Biochemist: The target is a putative 3-mercaptopyruvate sulfurtransferase from Actinomycetes: MSDVLVTPLDLAEMLLGTPPVVLDVRWQLGDFDGREAYRDGHIPGAVYADLDTELAAPPSGAVGGRHPIPAIEDLQAAARSWGITDGVPVVVYDDSGNLAAARAWWLLRWAGLADVRLLDGGLAAWTAEGLRTTTGDGGRPRAGKVTLTGGNLPLATIDDVASGTARGSLRRQRGDGEFLRASATQRPRPPALGHP

The starting minibinder is: GSSSEVKELEEYLFKELEELLKEYSPYLSEEDQEALKVTIERMKEFFKRSPLSQEEFDEMYDFYVELMELMIKSNQQ

Backbone model:
Amino acid sequence: MSDVLVTPLDLAEMLLGTPPVVLDVRWQLGDFDGREAYRDGHIPGAVYADLDTELAAPPSGAVGGRHPIPAIEDLQAAARSWGITDGVPVVVYDDSGNLAAARAWWLLRWAGLADVRLLDGGLAAWTAEGLRTTTGDGGRPRAGKVTLTGGNLPLATIDDVASGTARGSLRRQRGDGEFLRASATQRPRPPALGHP
Amino acid sequence: GSSSEVKELEEYLFKELEELLKEYSPYLSEEDQEALKVTIERMKEFFKRSPLSQEEFDEMYDFYVELMELMIKSNQQ
Repeated sequence: MSDVLVTPLDLAEMLLGTPPVVLDVRWQLGDFDGREAYRDGHIPGAVYADLDTELAAPPSGAVGGRHPIPAIEDLQAAARSWGITDGVPVVVYDDSGNLAAARAWWLLRWAGLADVRLLDGGLAAWTAEGLRTTTGDGGRPRAGKVTLTGGNLPLATIDDVASGTARGSLRRQRGDGEFLRASATQRPRPPALGHP
Repeated sequence: GSSSEVKELEEYLFKELEELLKEYSPYLSEEDQEALKVTIERMKEFFKRSPLSQEEFDEMYDFYVELMELMIKSNQQ
């Protein structure tokens, strides 16, 4: 059994017993409306988590990239709005390789939640198992009582940070990606990449 | 522990990135394919040395988003 993954069948069993908080973190760059995708079908009981506004701070040109880490107070308010309470497991999913869901996993673990898992294979695997989805806006969960504190995941060592090797090399890679991105933004919109 | 879970997540995400590159490589120029391969290998090299910091995870996610956008837009031809 994985410490970071849960299968669709195991999640379905959990939902019949003591349900975790389930977050739908579907997101794409551009004209994607994840809340509409959520309304068109989601795992029963899932709450939509908005990556751009709840799992990121507003973008700043000079600091933190396009999806800066949110202030811990803002992340706490979001987590409570999703119904997260201390000691309750959280399962996160998307439909695009779990990269958006992984951001939620990392932020919540960094913030001190101990039991957060990704749905292995995301929404596609859930539906492939023949498990039901629900339409609509979902109910508003009762606000949770979680208390979050930052710094709860391992960081790079002092030597790695001081040398700048991990950061500097990744930034140079990002510069290459920024070049590729600039070229791509002049092209027509692509067909869906596993998106709804 | 936490270090083991972060490593498991990293391996899962790199597997996803490599599968995406394979899927979209027929639709990319050779130049774009090579740039993407080099970038993925650089990221894997960094992550072998230590657990990923929160800033590095943010940058990896932003890079993944940019890479995915490029691949999607290139496929619209």

Structural biologist: All the structures and binding effects here are computed, not measured.

Biochemist: The first design changes E to D at position 5 and E to K at 11. Should it bind better or worse than the start?

Structural biologist: Better, by prediction. The start has no reliable placement, whereas binder D5, in helix 1, now forms a salt bridge with target R109 and touches V4 and W105, despite the like-charged D3 nearby. K11 makes no lasting contact. I can't separate their effects, but this becomes the baseline.

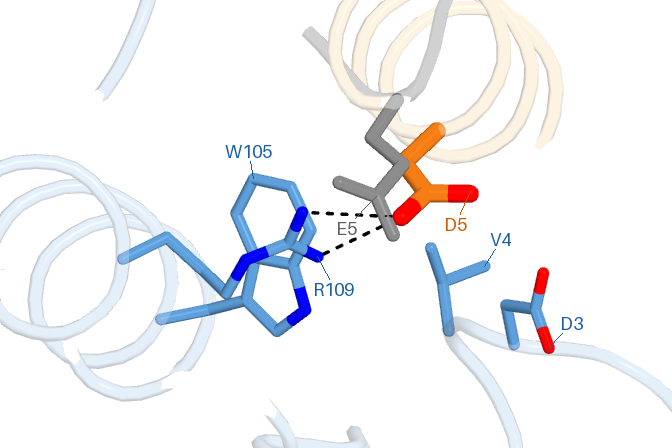
E to D at position 5 beside target D3, V4, W105 and R109, with old side chains gray, new ones orange and target residues blue. In every panel, a dashed line is a polar contact in that particular model; some don't hold up in repeat predictions, and the text doesn't count them.

Biochemist: Are L to F at 9, S to N at 53 and Y to F at 61 likely to strengthen binding?

Structural biologist: Yes, likely. Binder F9 keeps leucine's contacts with target A102, W105 and L118 and adds V4 and W106. F61, in helix 3, retains target L51, H67 and R103 and gains W27, while loop residue N53 only grazes target W106. Phenyl rings plausibly suit these largely nonpolar patches, though the binder also shifts. All three changes carry forward.

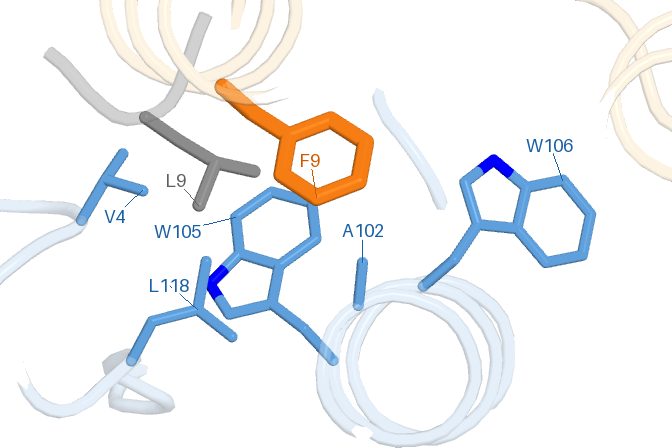
L to F at position 9, with target V4, A102, W105, W106 and L118.

Biochemist: How does predicted affinity respond to F to Y at 63 and L to M at 70?

Structural biologist: It falls. Binder F63 lies against target F179 and L180, but tyrosine meets Q173 instead, perhaps because its hydroxyl prefers polar company. Position 70 trades target A182 for L180, and helix 2 loses contacts as the binder moves. The baseline stays.

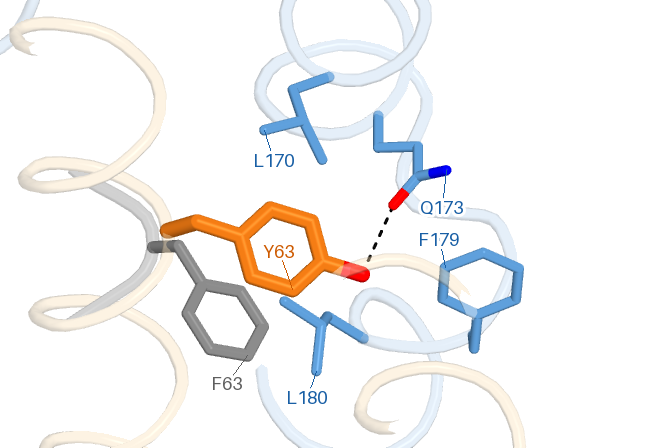
F to Y at position 63, with target L170, Q173, F179 and L180.

Biochemist: D to F at 32 with I to W at 72: beneficial, detrimental or neutral?

Structural biologist: Strongly detrimental in the prediction, with no dependable placement left. Binder D32 hydrogen-bonds to the backbone of target A182, which phenylalanine's side chain cannot do. I72 rests on target L29, where tryptophan may be too bulky. Either could be responsible.

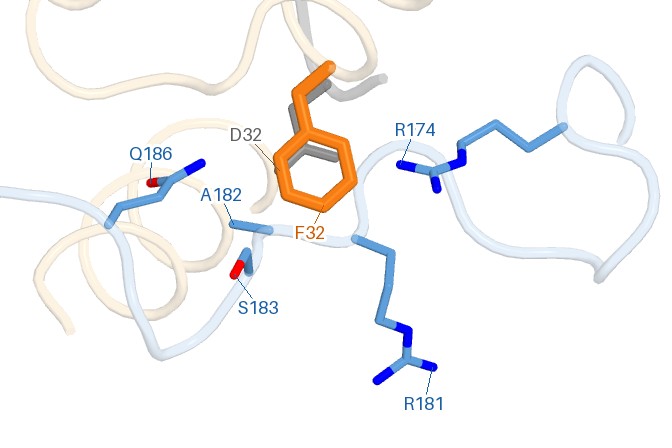
D to F at position 32, overlaid on the earlier pose, with target R174, R181, A182, S183 and Q186.

Biochemist: Suppose I claim that R to E at 42 with Q to E at 77 leaves binding about equal.

Structural biologist: False; predicted binding is far worse. Binder 42 swaps contact with target Q173 for a salt bridge to R172, and E77 holds nothing. The binder shifts, and its F46 leaves target R167 and L170. That lost packing may outweigh the new charge pair.

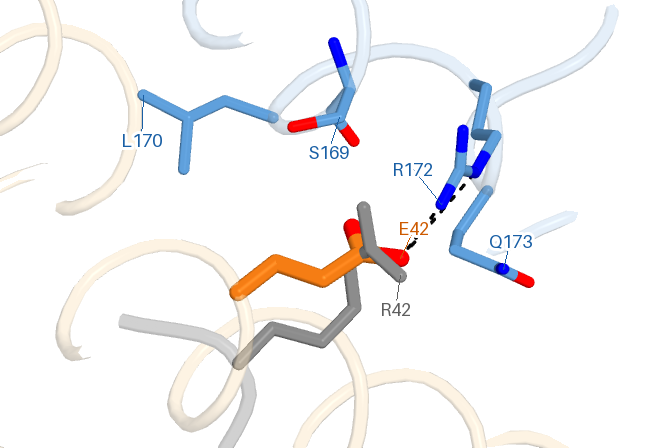
R to E at position 42, with target S169, L170, R172 and Q173.

Biochemist: Would you order the design with E to K at 16 and M to I at 71?

Structural biologist: Yes, predicted binding improves, making it the baseline. Binder 16 moves from target G97 to L99, possibly using lysine's long hydrocarbon stem. Position 71, previously without a stable partner, meets target P190 and L193. Binder E66 also gains a salt bridge with target R174, so the benefit may be spread out.

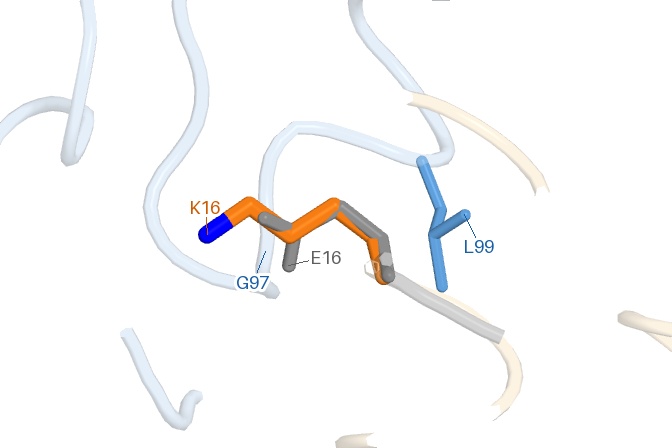
E to K at position 16, with target G97 and L99.

Biochemist: Might D to Q at 5 and M to G at 68 strengthen binding?

Structural biologist: No, they probably weaken it greatly, and the placement becomes uncertain. Glutamine lacks the charge that pairs binder D5 with target R109. Glycine removes the side chain covering target W27, Q28 and L29, and may loosen helix 3.

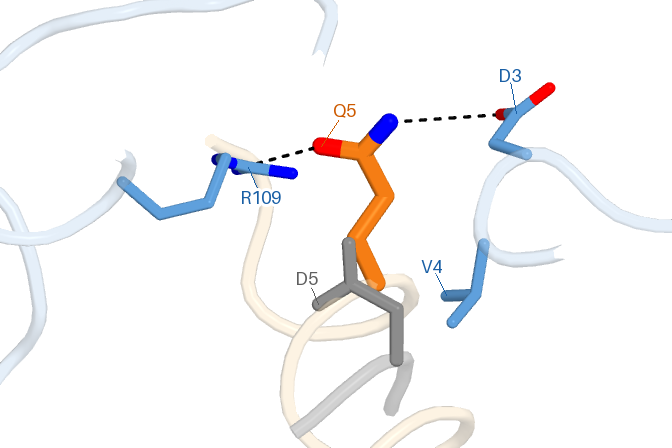
D to Q at position 5, with target D3, V4 and R109.

Biochemist: What do L to D at 13 and E to K at 66 do to predicted affinity?

Structural biologist: It drops sharply, and no convincing pose remains. Binder L13 only brushes target L99 and A102, but a charge could be costly in that greasy setting. E66 touches target L180 and pairs with R174, which would tend to repel lysine.

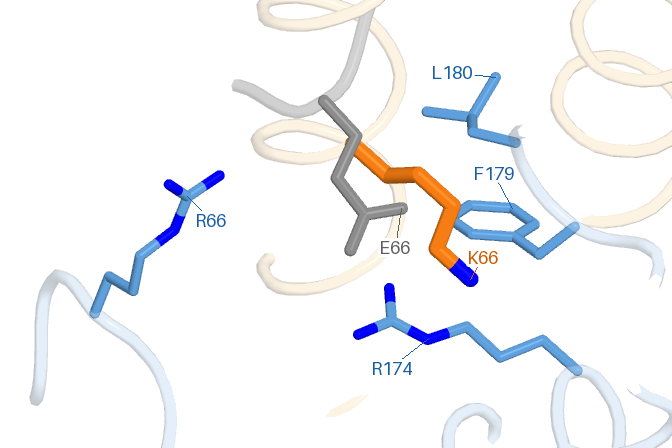
E to K at position 66, overlaid on the earlier pose, with target R66, R174, F179 and L180.

Biochemist: How would you label L to V at 21 with D to N at 58?

Structural biologist: Beneficial, as modelled, and both carry forward. Binder 21 has no regular partner either way. D58 skims target G65, H67, P68, I69, R103 and R171, while N58 settles on I69, perhaps because a neutral amide is easier to bury. Binder Q54 gains a hydrogen bond to target W110, and F63 and L70 reach target L180.

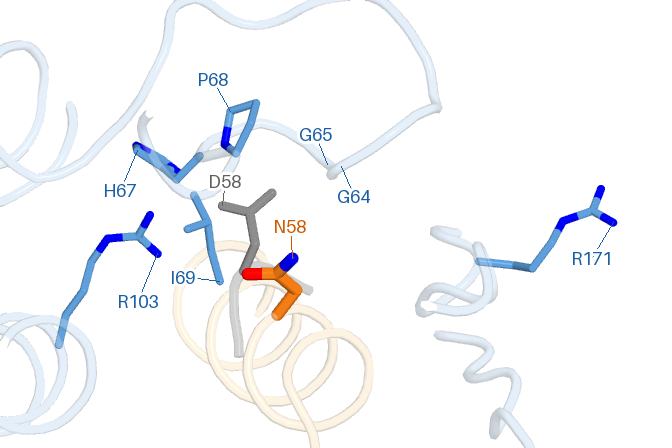
D to N at position 58, with target G64, G65, H67, P68, I69, R103 and R171.

Biochemist: True or false: with S to D at 50 and N to V at 53, binding matches the baseline.

Structural biologist: False; it is predicted to be much weaker. Binder N53 sits on target P154, but V53 lands on L29 in a different pose altogether. Position 50 stays free. Altered loop geometry is possible, though the contacts don't reveal the cause.

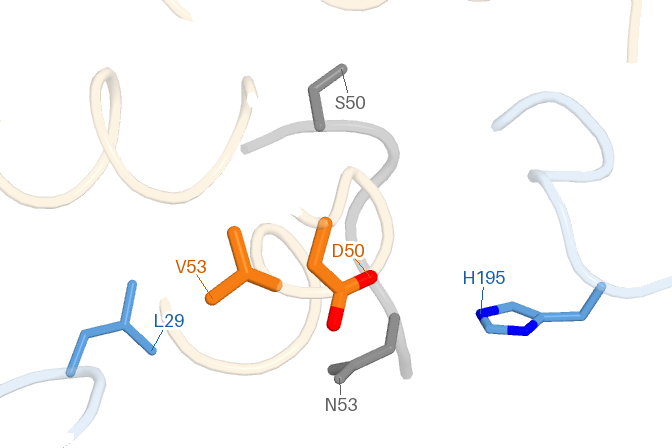
N to V at 53 and S to D at 50, with the old binder overlaid on the new pose, and target L29 and H195.

Biochemist: Better or worse with A to K at 35, Q to P at 54 and E to K at 55?

Structural biologist: Neither; the prediction is about the same. Binder 35 loses target F179, and 55 remains unengaged. Proline at 54 gives up target I69 and the hydrogen bond to W110, yet lies against W106 and W110. Several contacts with target L180 also vanish, so the tie is hard to explain. The baseline stands.

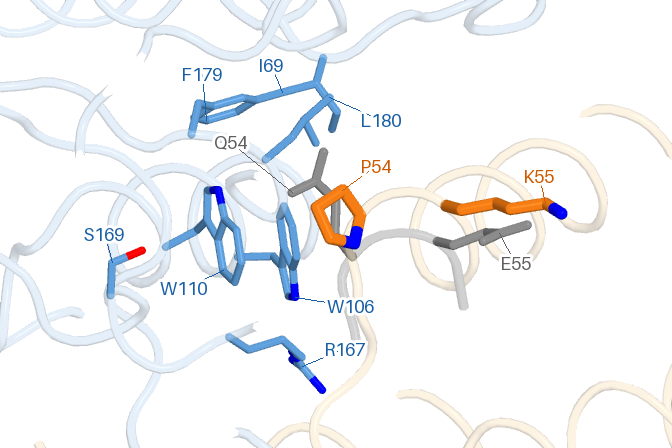
Q to P at 54 and E to K at 55, with target I69, W106, W110, R167, S169, F179 and L180.

Biochemist: Is E to K at 55 with Y to M at 64 likely to help?

Structural biologist: No, it probably weakens binding a lot. Binder Y64 spans target W27 and L99, while methionine keeps only L99, and the binder slips. K55 again has no partner, so I suspect the missing ring, without proof.

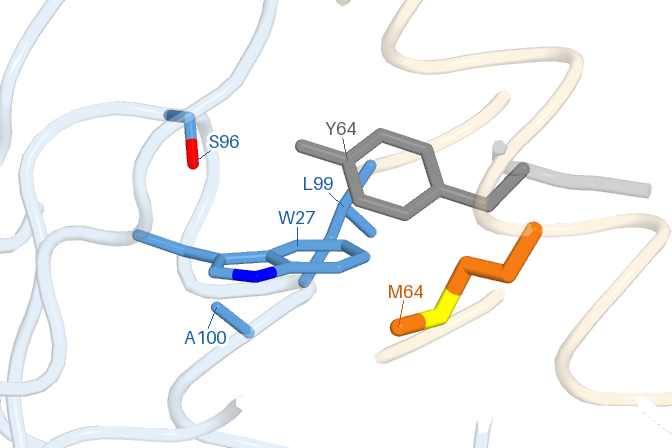
Y to M at position 64, with target W27, S96, L99 and A100.

Biochemist: Describe the predicted effect of K to Y at 48 and M to R at 68.

Structural biologist: Predicted affinity falls steeply. Binder M68 covers target W27 and L29, whereas arginine leaves them and hardly reaches S96 and L99. Position 48 is out of contact throughout, which points tentatively to the lost nonpolar packing.

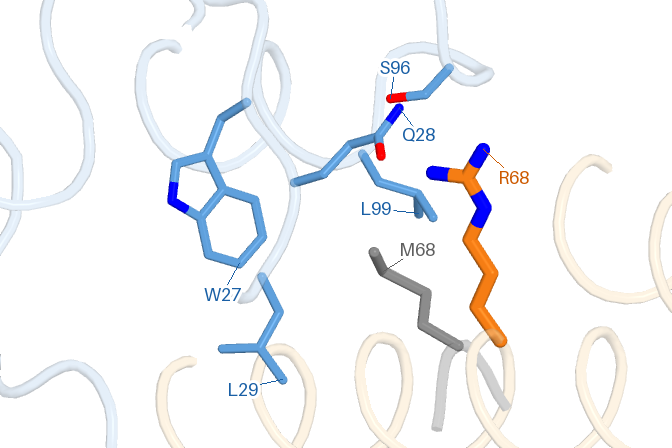
M to R at position 68, with target W27, Q28, L29, S96 and L99.

Biochemist: Which label fits Y to M at 64 together with M to R at 68?

Structural biologist: Neutral, by prediction, although each appears in a much poorer design. Both binder residues leave target W27, but M64 keeps L99 and R68 now rests on S96 and L99. After a shift, binder V65 covers target W27, and N58 and D62 hydrogen-bond to target R103 and H67. Perhaps the slimmer methionine makes room for this arrangement. The baseline is unchanged.

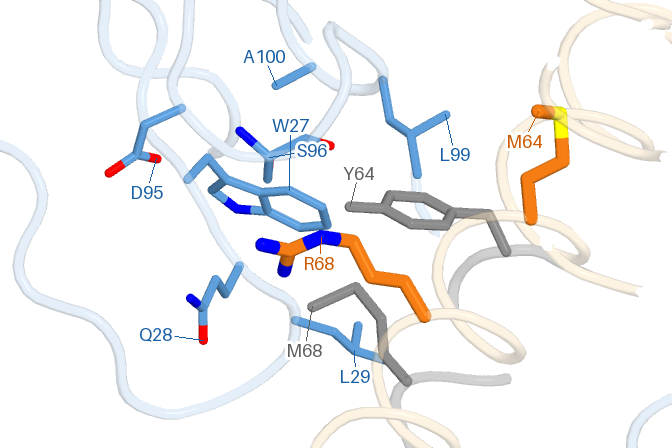
M to R at 68 and Y to M at 64, with target W27, Q28, L29, D95, S96, L99 and A100.

Biochemist: I claim G to M at 1 with K to Y at 48 binds about as well as the baseline.

Structural biologist: True, as computed. Binder M1 reaches target G112 and L155 where glycine held nothing, but a flexible terminus may contribute little. Y48 remains unengaged. Neither is kept.

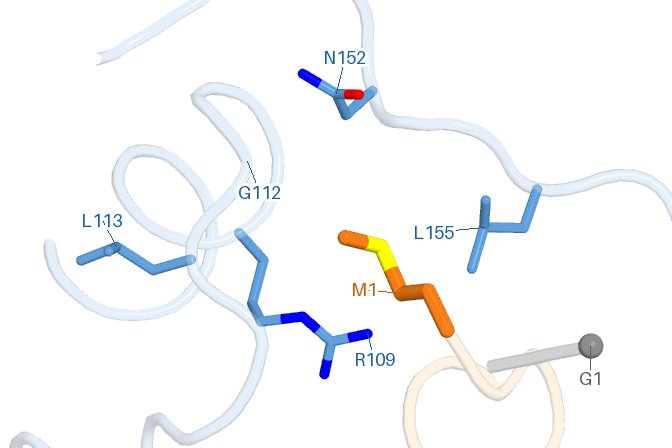
G to M at position 1, with the old binder overlaid on the new pose, and target R109, G112, L113, N152 and L155.

Biochemist: Is L to I at 20 with K to Y at 48 worth ordering for tighter binding?

Structural biologist: Predicted binding is about the same, so the baseline stays. Binder I20 sits more firmly on target L99 than leucine does, with no evident gain. Y48 again looks harmless, strengthening the suspicion that arginine at 68 causes the earlier drop.

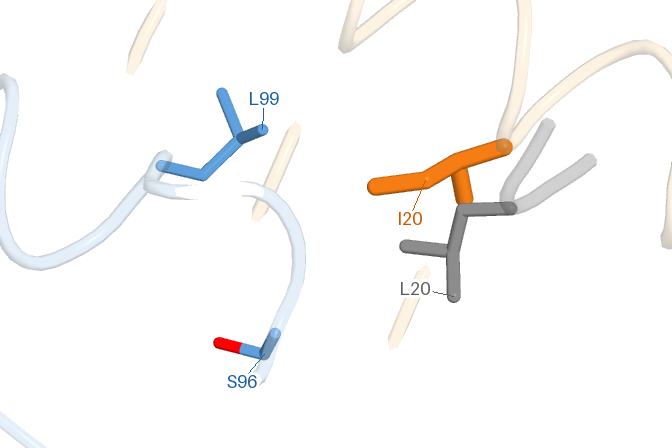
L to I at position 20, with target S96 and L99.

Biochemist: Which design is best overall?

Structural biologist: The one completed by V21 and N58, which also carries D5, F9, K11, K16, N53, F61 and I71. It has a confident modelled interface and far better predicted binding than the start: GSSSDVKEFEKYLFKKLEELVKEYSPYLSEEDQEALKVTIERMKEFFKRSPLNQEEFNEMFDFYVELMELIIKSNQQ

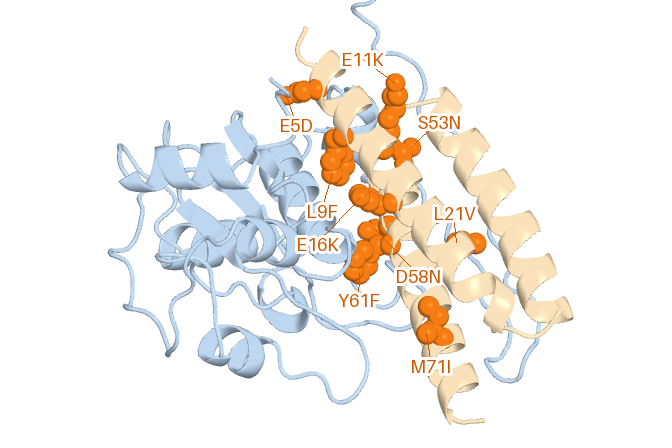
The final complex, with the target pale blue, the binder pale orange and side chains that differ from the start as orange spheres.

Biochemist: So what does this target want from a binder?

Structural biologist: The predictions favor broad nonpolar packing, though changes come in groups and individual credit is inferred. Binder F9 fits against target W105, W106 and L118, F57 against R103 and W106, and F61 against W27 and L51. Binder Y64, M68 and I72 cover target W27, L29 and L99 between them, while L36, F63 and L70 gather on target L180.

Around that packing, they favor an acid at binder 5 for target R109, glutamine at 54 for target W110, and asparagines at 53 and 58 for target P154 and I69. They argue for keeping binder L13, D32, R42 and E66, and against a hydroxyl at 63, glycine at 68, great bulk at 72, or replacing Y64 or M68 without a compensating change.